Side-chain swaps in a nanobody against a hydroxylase reductase component

The target is the reductase component of p-hydroxyphenylacetate 3-hydroxylase from Burkholderiaceae: MMLFEEASVNATFDASHFRHALGRFATGVTIVTTTTPDGTPIGLTANSFNSVSLSPPLVLWSINKRSRSLEVFETSGRFAINVLCADQMPLAARFASPVPDRFEGVQWRSGRGGMPLFDGCVAWFECNLTFKYEGGDHFIFVGEVVDLHHCDRVPLLYAAGAYGVPTPHPDLAIG

The starting nanobody is: EVQLVESGGGLVQAGGSLRLSCVASGISFYGEVMAWYRQPPGNERDWVATIDATVQLYADSVKGRFTVSRDNAKNTLYLQMNSLEPEDTATYYCWDNEFQIWGQGTLVTVSS

Backbone model:
């Protein structure tokens, strides 16, 4: 993530241009979950998930410093990554929305580590928070994966401000 | 600086319609999550509707009567309010999830 400072007089782009450029990089879509100390589920939609390391098994995601969920993720010290499938687009929108109770009416279960998991995802990563790094207006959370599962479902994609699904590369589609 | 400015509020009779607008400056919309809230007189700010790319979500109290939409070319978020009731009287606010900012609000008064 590039750091923007008010004192930079040589910047040749603004926030809108930067966001447009970032949007050219297609990502999957996740809901990152944790619990409060009293067991209340917390979750938010994120597309900043990425792999970090195989040994040890590390992944990352980033959270806006202004997020109301930040304190819970920091104090819990644990999180789960729910990698969404194509038909979970409504779930992605719900956990990106300020609905009063995101979990009301939503099917979820506790994982082995107690973190909320959604049925029907393409993958799940249950993590211990291992490192937290500054990233301008975000923190980067690095987690060590302590349990995982995956299945053969079509993943949900996000690019250029729009949801999508993968399709085979044209050179691989025999027609 | 990033700013959101609401407009379109006013006095309307019960059963009537209004369309609210929220114009952004300092940013361009790219499908990010935006929402409408309302604050009835003497009450806390309540969530009304959300748009995320093409997905729309509504509070139960407005479902079927209100429609949220967005015109990225005009950098404008809309709230179409139909079949208005006196209970819809509130100051309506626009919110952008990415920048965590609010507009200044526009007052809607529904008379019986």
């Amino acid at each position: 993530m590039m750091l923007f400072e008010e004192a930079s007089v040589n910047a040749t782009f603004d926030a809108s241009h930067f966001r447009h450029a970032l949007g050219r990089f297609a990502t999957g879509v996740t809901i990152v979950t944790t619990t409060t100390p009293d067991g209340t589920p917390i979750g938010l939609t994120a597309n900043s998930f990425n792999s970090v390391s195989l040994s040890p098994p590390l992944v990352l995601w980033s959270i806006n410093k202004r997020s109301r969920s930040l304190e819970v993720f920091e104090t819990s010290g644990r999180f789960a990554i729910n990698v969404l499938c194509a038909d979970q687009m409504p779930l992605a929108a719900r956990f990106a929305s300020p609905v009063p109770d995101r979990f009301e009416g939503v099917q979820w279960r506790s994982g082995r580590g107690g973190m909320p998991l959604f049925d029907g995802c393409v993958a799940w990563f249950e993590c211990n928070l291992t490192f937290k790094y500054e990233g301008g207006d975000h923190f980067i959370f690095v987690g060590e994966v302590v349990d995982l599962h995956h299945c053969d479902r079509v993943p949900l994609l996000y690019a250029a401000g729009a949801y999508g699904v993968p399709t085979p590369h044209p050179d691989l589609a025999i027609g | 600086e990033v700013q959101l400015v609401e407009s379109g509020g006013g006095l309307v009779q019960a059963g009537g319609s209004l369309r609210l607008s929220c114009v952004a400056s300092g940013i361009s919309f790219y499908g990010e999550v935006m929402a409408w809230y309302r604050q009835p007189p003497g009450n806390e700010r309540d969530w009304v509707a959300t748009i995320d790319a093409t997905v729309q979500l509504y509070a139960d109290s407005v479902k079927g009567r209100f429609t949220v939409s967005r015109d990225n070319a005009k950098n404008t978020l809309y709230l179409q309010m139909n079949s208005l009731e006196p209970e819809d009287t509130a100051t309506y606010y626009c919110w952008d999830n990415e920048f965590q900012i609010w507009g200044q609000g526009t007052l809607v008064t529904v008379s019986s």

The site takes in the target's helix around Ser16, Arg19 and His20, a patch at Asn64 and Arg66, a helix and loop from Met89 to Pro100, and the stretch from Tyr158 to Tyr163. All structures and binding outcomes here are predicted rather than measured. Numbering is sequential along each chain and follows no antibody scheme. Each mutant is made from the parent, the best nanobody so far, and compared with it.

1. We swap aspartate 52 to proline in CDR2, where the aspartate touches the target's Ala93 and hydrogen-bonds to Tyr163. The modelled interaction gets far weaker, with no reliable placement of the nanobody. Proline cannot make that side-chain bond and restricts the backbone, and either could be responsible.

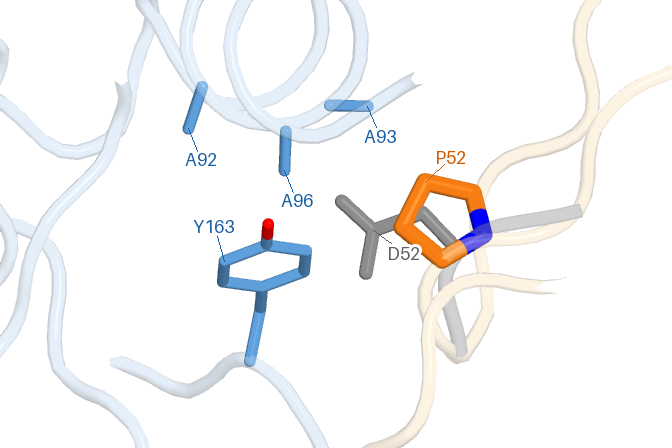
Aspartate 52 to proline, with the old side chain gray, the new one orange, and target Ala92, Ala93, Ala96 and Tyr163 blue. Each close-up shows one of several predicted models, with close polar atoms joined by dashes; the text follows the consensus of the predictions, so the two can differ.

2. This mutant combines valine 33 to leucine, alanine 53 to methionine and glutamine 100 to glutamate, one in each CDR. The old residues meet target Ala96, Tyr163 and Arg66, respectively. It is expected to be a far weaker binder and finds no convincing pose. Crowding at 33 and 53 is plausible, but no swap can be singled out.

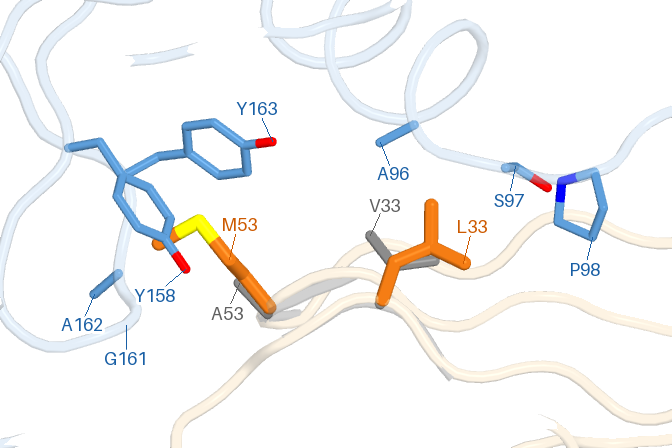
Alanine 53 to methionine and valine 33 to leucine, overlaid on the parent's pose near target Ala96 and Tyr163.

3. Isoleucine 27 to leucine alters a CDR1 residue that only grazes target Ser16. Predicted binding is about the same, and the parent stays. Leucine brushes target Ser16 and Arg19, while nanobody Trp95 leaves target Pro98. Position 27 looks peripheral.

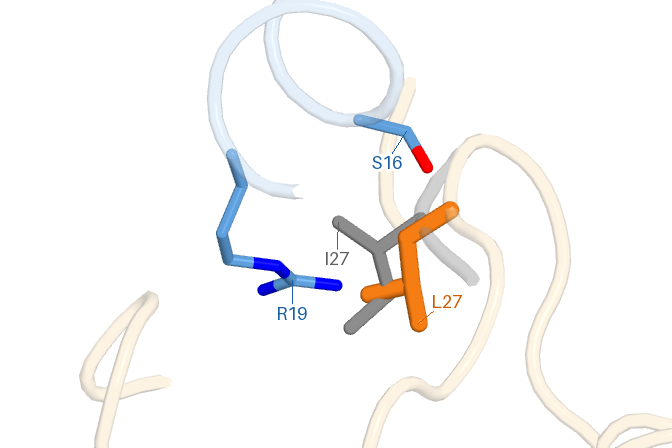
Isoleucine 27 to leucine beside target Ser16 and Arg19.

4. In CDR3 we swap glutamine 100 to tyrosine, where the glutamine rests against target Arg66. The modelled interaction gets stronger, and this becomes the parent. Tyr100 lies against both Asn64 and Arg66 of the target and makes a backbone hydrogen bond to the arginine. That broader contact apparently outweighs nanobody Ala35 and Trp95 losing touch with target Pro98.

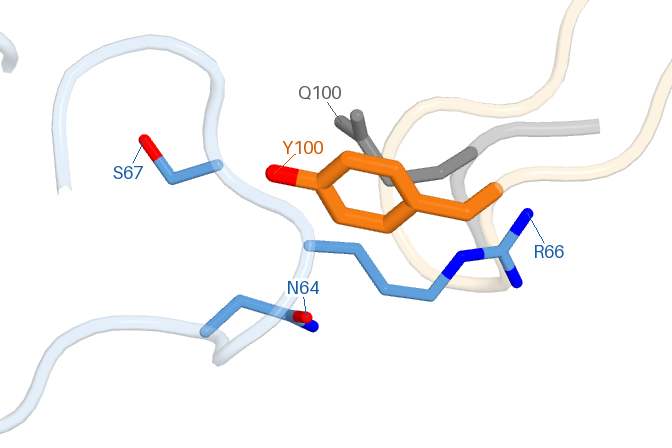
Glutamine 100 to tyrosine beside target Asn64, Arg66 and Ser67.

5. Valine 55 to glutamine changes a CDR2 residue lying against target Met89 and Ala93. The mutant is expected to be a weaker binder. Glutamine keeps both neighbours and hydrogen-bonds to the Met89 backbone, but nanobody Tyr30 loses target Arg19. The new bond may not repay the cost of burying an amide on a hydrophobic patch.

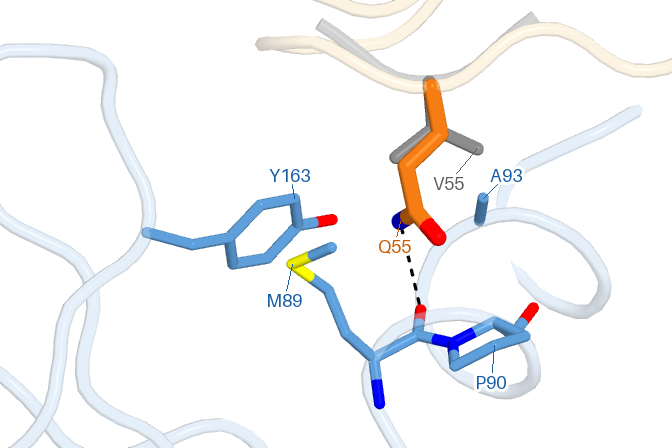
Valine 55 to glutamine near target Met89 and Ala93.

6. We swap aspartate 52 to proline on the Tyr100 parent, where the aspartate still touches target Ala93 and bonds to Tyr163. Again the modelled interaction gets far weaker, without a dependable pose. Tyr100 evidently cannot make up for a proline here.

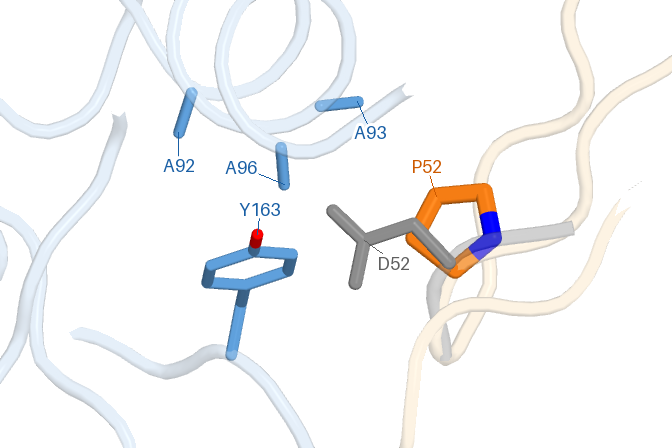
Aspartate 52 to proline near target Ala93 and Tyr163.

7. Valine 55 to phenylalanine, leucine 57 to arginine and tyrosine 100 to phenylalanine come together. On the target, Val55's partners are Met89 and Ala93, Leu57's are Ala93 and Arg94, and Tyr100's are Asn64 and Arg66. Expected binding falls sharply, and the placement becomes uncertain. Bulk against the helix or positive charge near target Arg94 could contribute, but the effects cannot be separated.

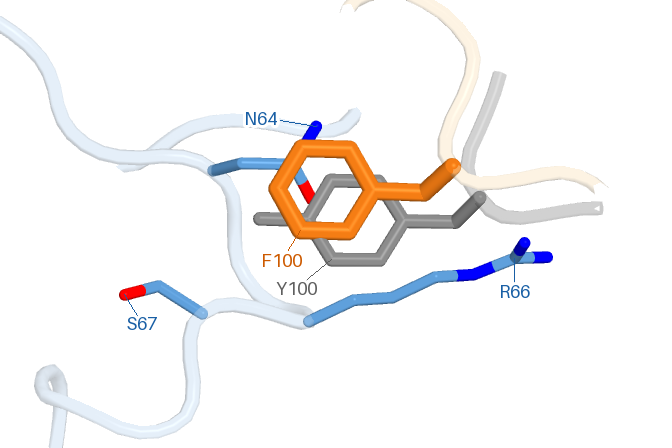
Tyrosine 100 to phenylalanine beside target Asn64 and Arg66.

8. We swap glutamate 32 to serine, methionine 34 to alanine and tyrosine 100 to glutamine. In CDR1, Glu32 forms a salt bridge with target Arg19 and Met34 has no stable target contact; Tyr100 meets target Asn64 and Arg66. The modelled interaction gets weaker. Serine hardly reaches Arg19, and glutamine gives up Asn64 and the backbone bond to Arg66. Either loss could matter, and other contacts shift too.

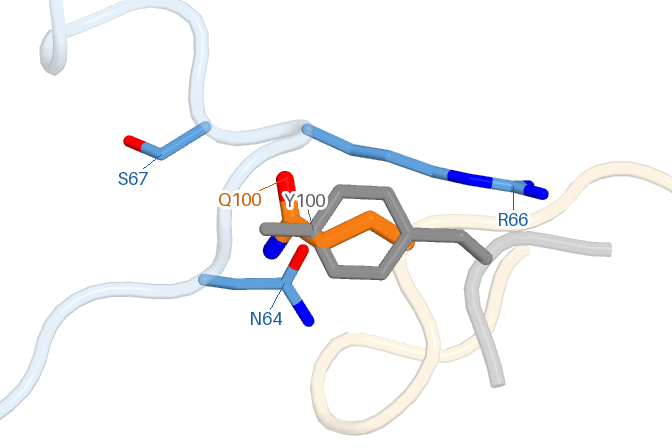
Tyrosine 100 to glutamine beside target Asn64 and Arg66.

9. Leucine 57 to histidine replaces the CDR2 side chain resting on target Ala93 and Arg94. This is expected to be a far weaker binder. Histidine keeps both partners, and nanobody Phe99 even gains a backbone bond to target Arg66, so the contacts do not explain the drop.

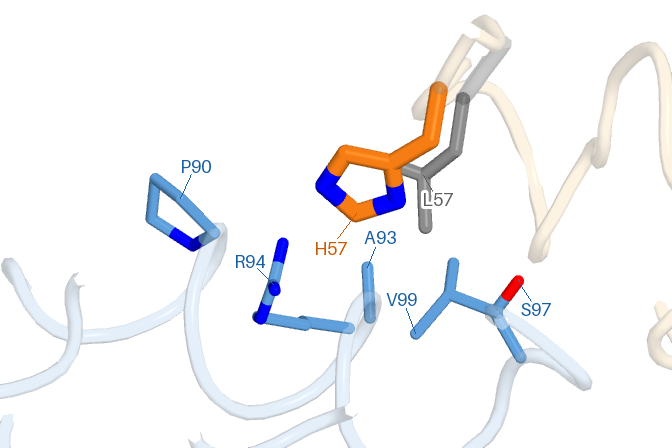
Leucine 57 to histidine near target Ala93 and Arg94.

10. Glutamate 32 to serine and tyrosine 100 to glutamine now accompany aspartate 52 to histidine. The glutamate pairs with target Arg19, the tyrosine meets Asn64 and Arg66, and the aspartate bonds to Tyr163. The modelled interaction gets far weaker, leaving no trustworthy pose. The fall exceeds that of mutant 8, which suggests that histidine fits poorly at 52, though it is never tested alone.

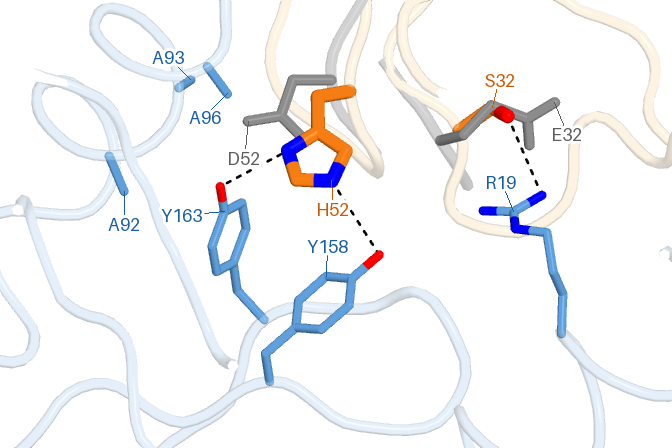
Aspartate 52 to histidine and glutamate 32 to serine near target Arg19, Ala93 and Tyr163.

11. Serine 28 to tyrosine changes a CDR1 residue with a backbone hydrogen bond to target Ser16. Predicted binding holds roughly level, and we keep the parent. The bond survives, presumably because it does not depend on the side chain.

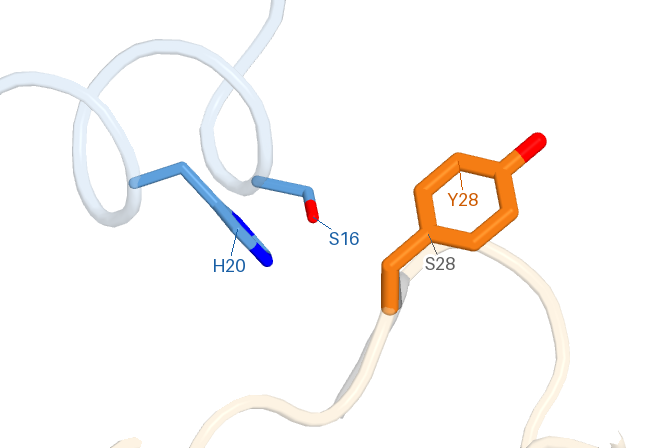
Serine 28 to tyrosine beside target Ser16 and His20.

12. Valine 33 to isoleucine adds a carbon where CDR1 meets target Ala96. The modelled interaction gets weaker. Isoleucine still touches Ala96, but nanobody Gly31 loses its backbone bond to target Tyr158, perhaps because the extra bulk nudges the loop.

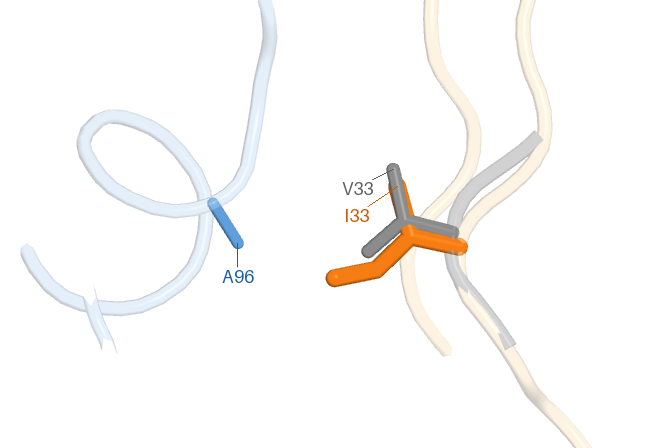
Valine 33 to isoleucine beside target Ala96.

13. Tyrosine 30 to phenylalanine removes the hydroxyl from a CDR1 ring nestled among target Arg19, His20, Gly23, Ala160 and Gly161. Expected binding is essentially unchanged, and the parent stands. Phenylalanine keeps all these neighbours, so the ring seems to do the work.

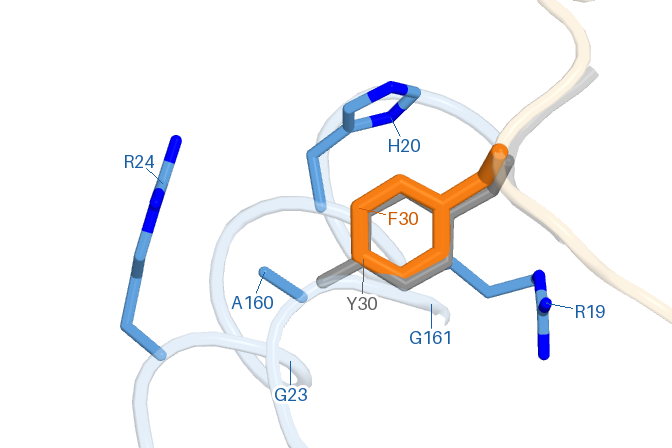
Tyrosine 30 to phenylalanine among target Arg19, His20, Gly23, Ala160 and Gly161.

14. In CDR2 we swap threonine 50 to asparagine, aspartate 52 to glutamate and threonine 54 to glutamine. Thr50 hydrogen-bonds to target Ser97, Asp52 touches target Ala93 and bonds to Tyr163, and Thr54 has no lasting target contact. The mutant is expected to be a stronger binder and becomes the parent. Both bonds persist, with Glu52 touching target Ala96 instead of Ala93. Gln54 reaches target Ala162 and bonds to the Tyr163 backbone, while nanobody Tyr30 gains target Tyr158 and a bond to the Gly161 backbone. Longer reach probably helps, but the credit belongs to the set.

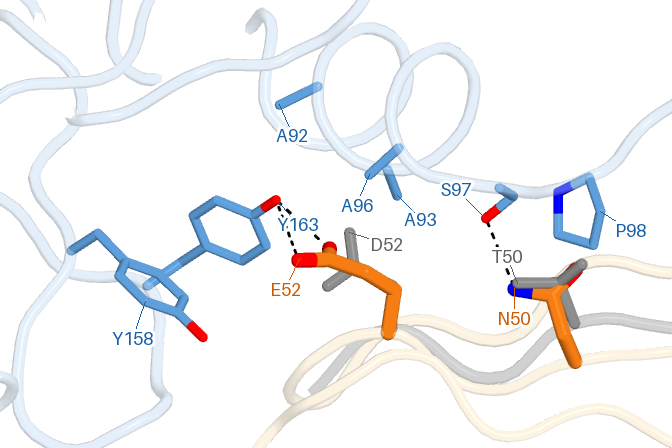
Aspartate 52 to glutamate and threonine 50 to asparagine near target Ala96, Ser97 and Tyr163.

15. Leucine 57 to phenylalanine puts a ring where leucine meets target Ala93 and Arg94. The modelled interaction gets weaker. The ring adds target Ser97 and Val99, but nanobody Gln54 loses target Ala162 and its bond to the Tyr163 backbone. As histidine also fares poorly, this spot may not suit a rigid, flat side chain.

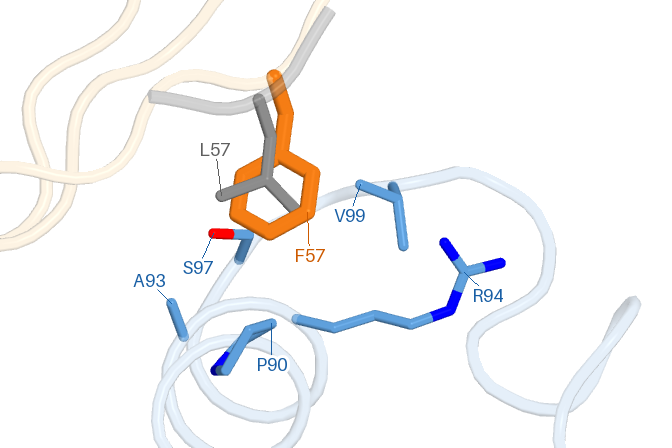
Leucine 57 to phenylalanine near target Ala93, Arg94, Ser97 and Val99.

16. Tyrosine 100 to glutamate replaces a ring that, in this parent, leans on target Arg66. Predicted binding stays much the same, so tyrosine is kept. Glutamate holds the contact and forms a salt bridge with the arginine, which may offset losing the ring.

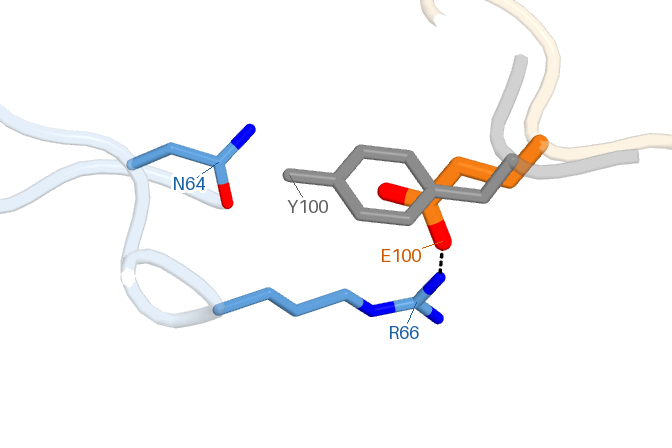
Tyrosine 100 to glutamate beside target Asn64 and Arg66.

17. Alanine 53 to methionine lengthens a CDR2 residue that touches target Tyr163. This mutant is expected to be a weaker binder. Methionine also reaches target Tyr158, Gly161 and Ala162, so lost contacts are not the explanation. Confining a long, flexible side chain may cost more than it returns.

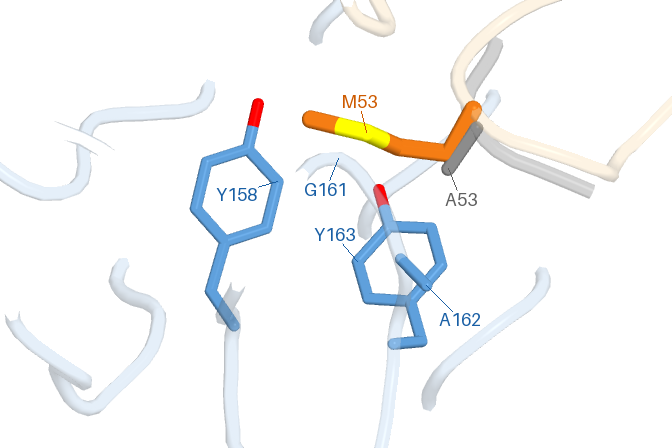
Alanine 53 to methionine near target Tyr158, Gly161, Ala162 and Tyr163.

18. Valine 33 to alanine shortens the CDR1 side chain facing target Ala96. The modelled interaction gets stronger, and the swap is kept. Alanine only skims target Ala96, Ser97 and Pro98, while nanobody Asn50 and Asn97 gain Pro98 and Tyr30 bonds to the target's Ala160 backbone. Nanobody Tyr37 leaves Pro98, and Ser28 loses a backbone bond to target His20. Taken with the isoleucine result, this suggests that less bulk lets neighbouring residues settle closer.

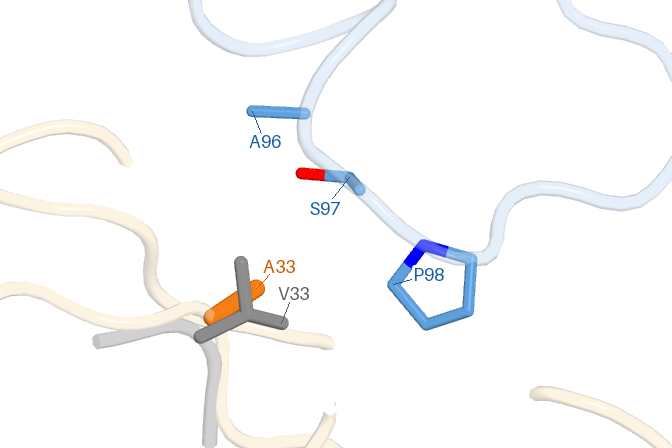
Valine 33 to alanine beside target Ala96, Ser97 and Pro98.

Mutant 18 is the best design, carrying Ala33, Asn50, Glu52, Gln54 and Tyr100. Its interface is confidently modelled, and it is expected to be a far stronger binder than the start: EVQLVESGGGLVQAGGSLRLSCVASGISFYGEAMAWYRQPPGNERDWVANIEAQVQLYADSVKGRFTVSRDNAKNTLYLQMNSLEPEDTATYYCWDNEFYIWGQGTLVTVSS

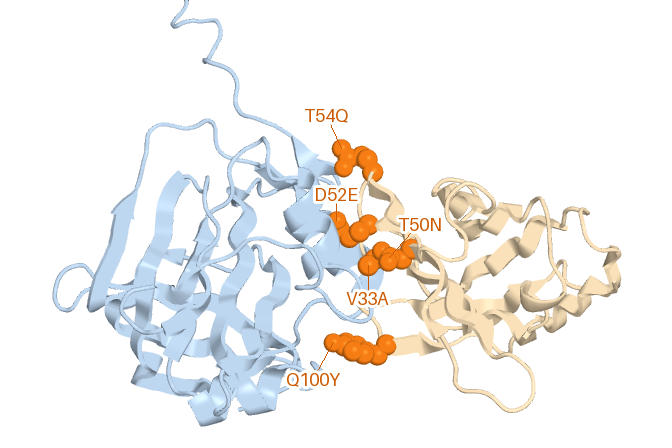
The final complex, with the target pale blue, the nanobody pale orange and the swapped side chains as orange spheres.

The predictions favor a binder whose CDR2 hydrogen-bonds to target Ser97 and Tyr163, here through Asn50, Glu52 and Gln54 as a set. They favor small residues at 33 and 53, and aliphatic ones such as Val55 and Leu57 near the helix bearing target Ala93. An aromatic ring at 30 spans target His20 and Gly161, framework Trp47 covers target Pro98 to Pro100, and nanobody Glu98 pairs with target Arg19, though those last two nanobody positions are never varied. At 100, facing target Arg66, tyrosine outperforms glutamine, and glutamate does about as well as tyrosine. The swaps to avoid are proline at 52, rings at 57, glutamine at 55, and added bulk at 33 or 53, even where they bring extra contacts.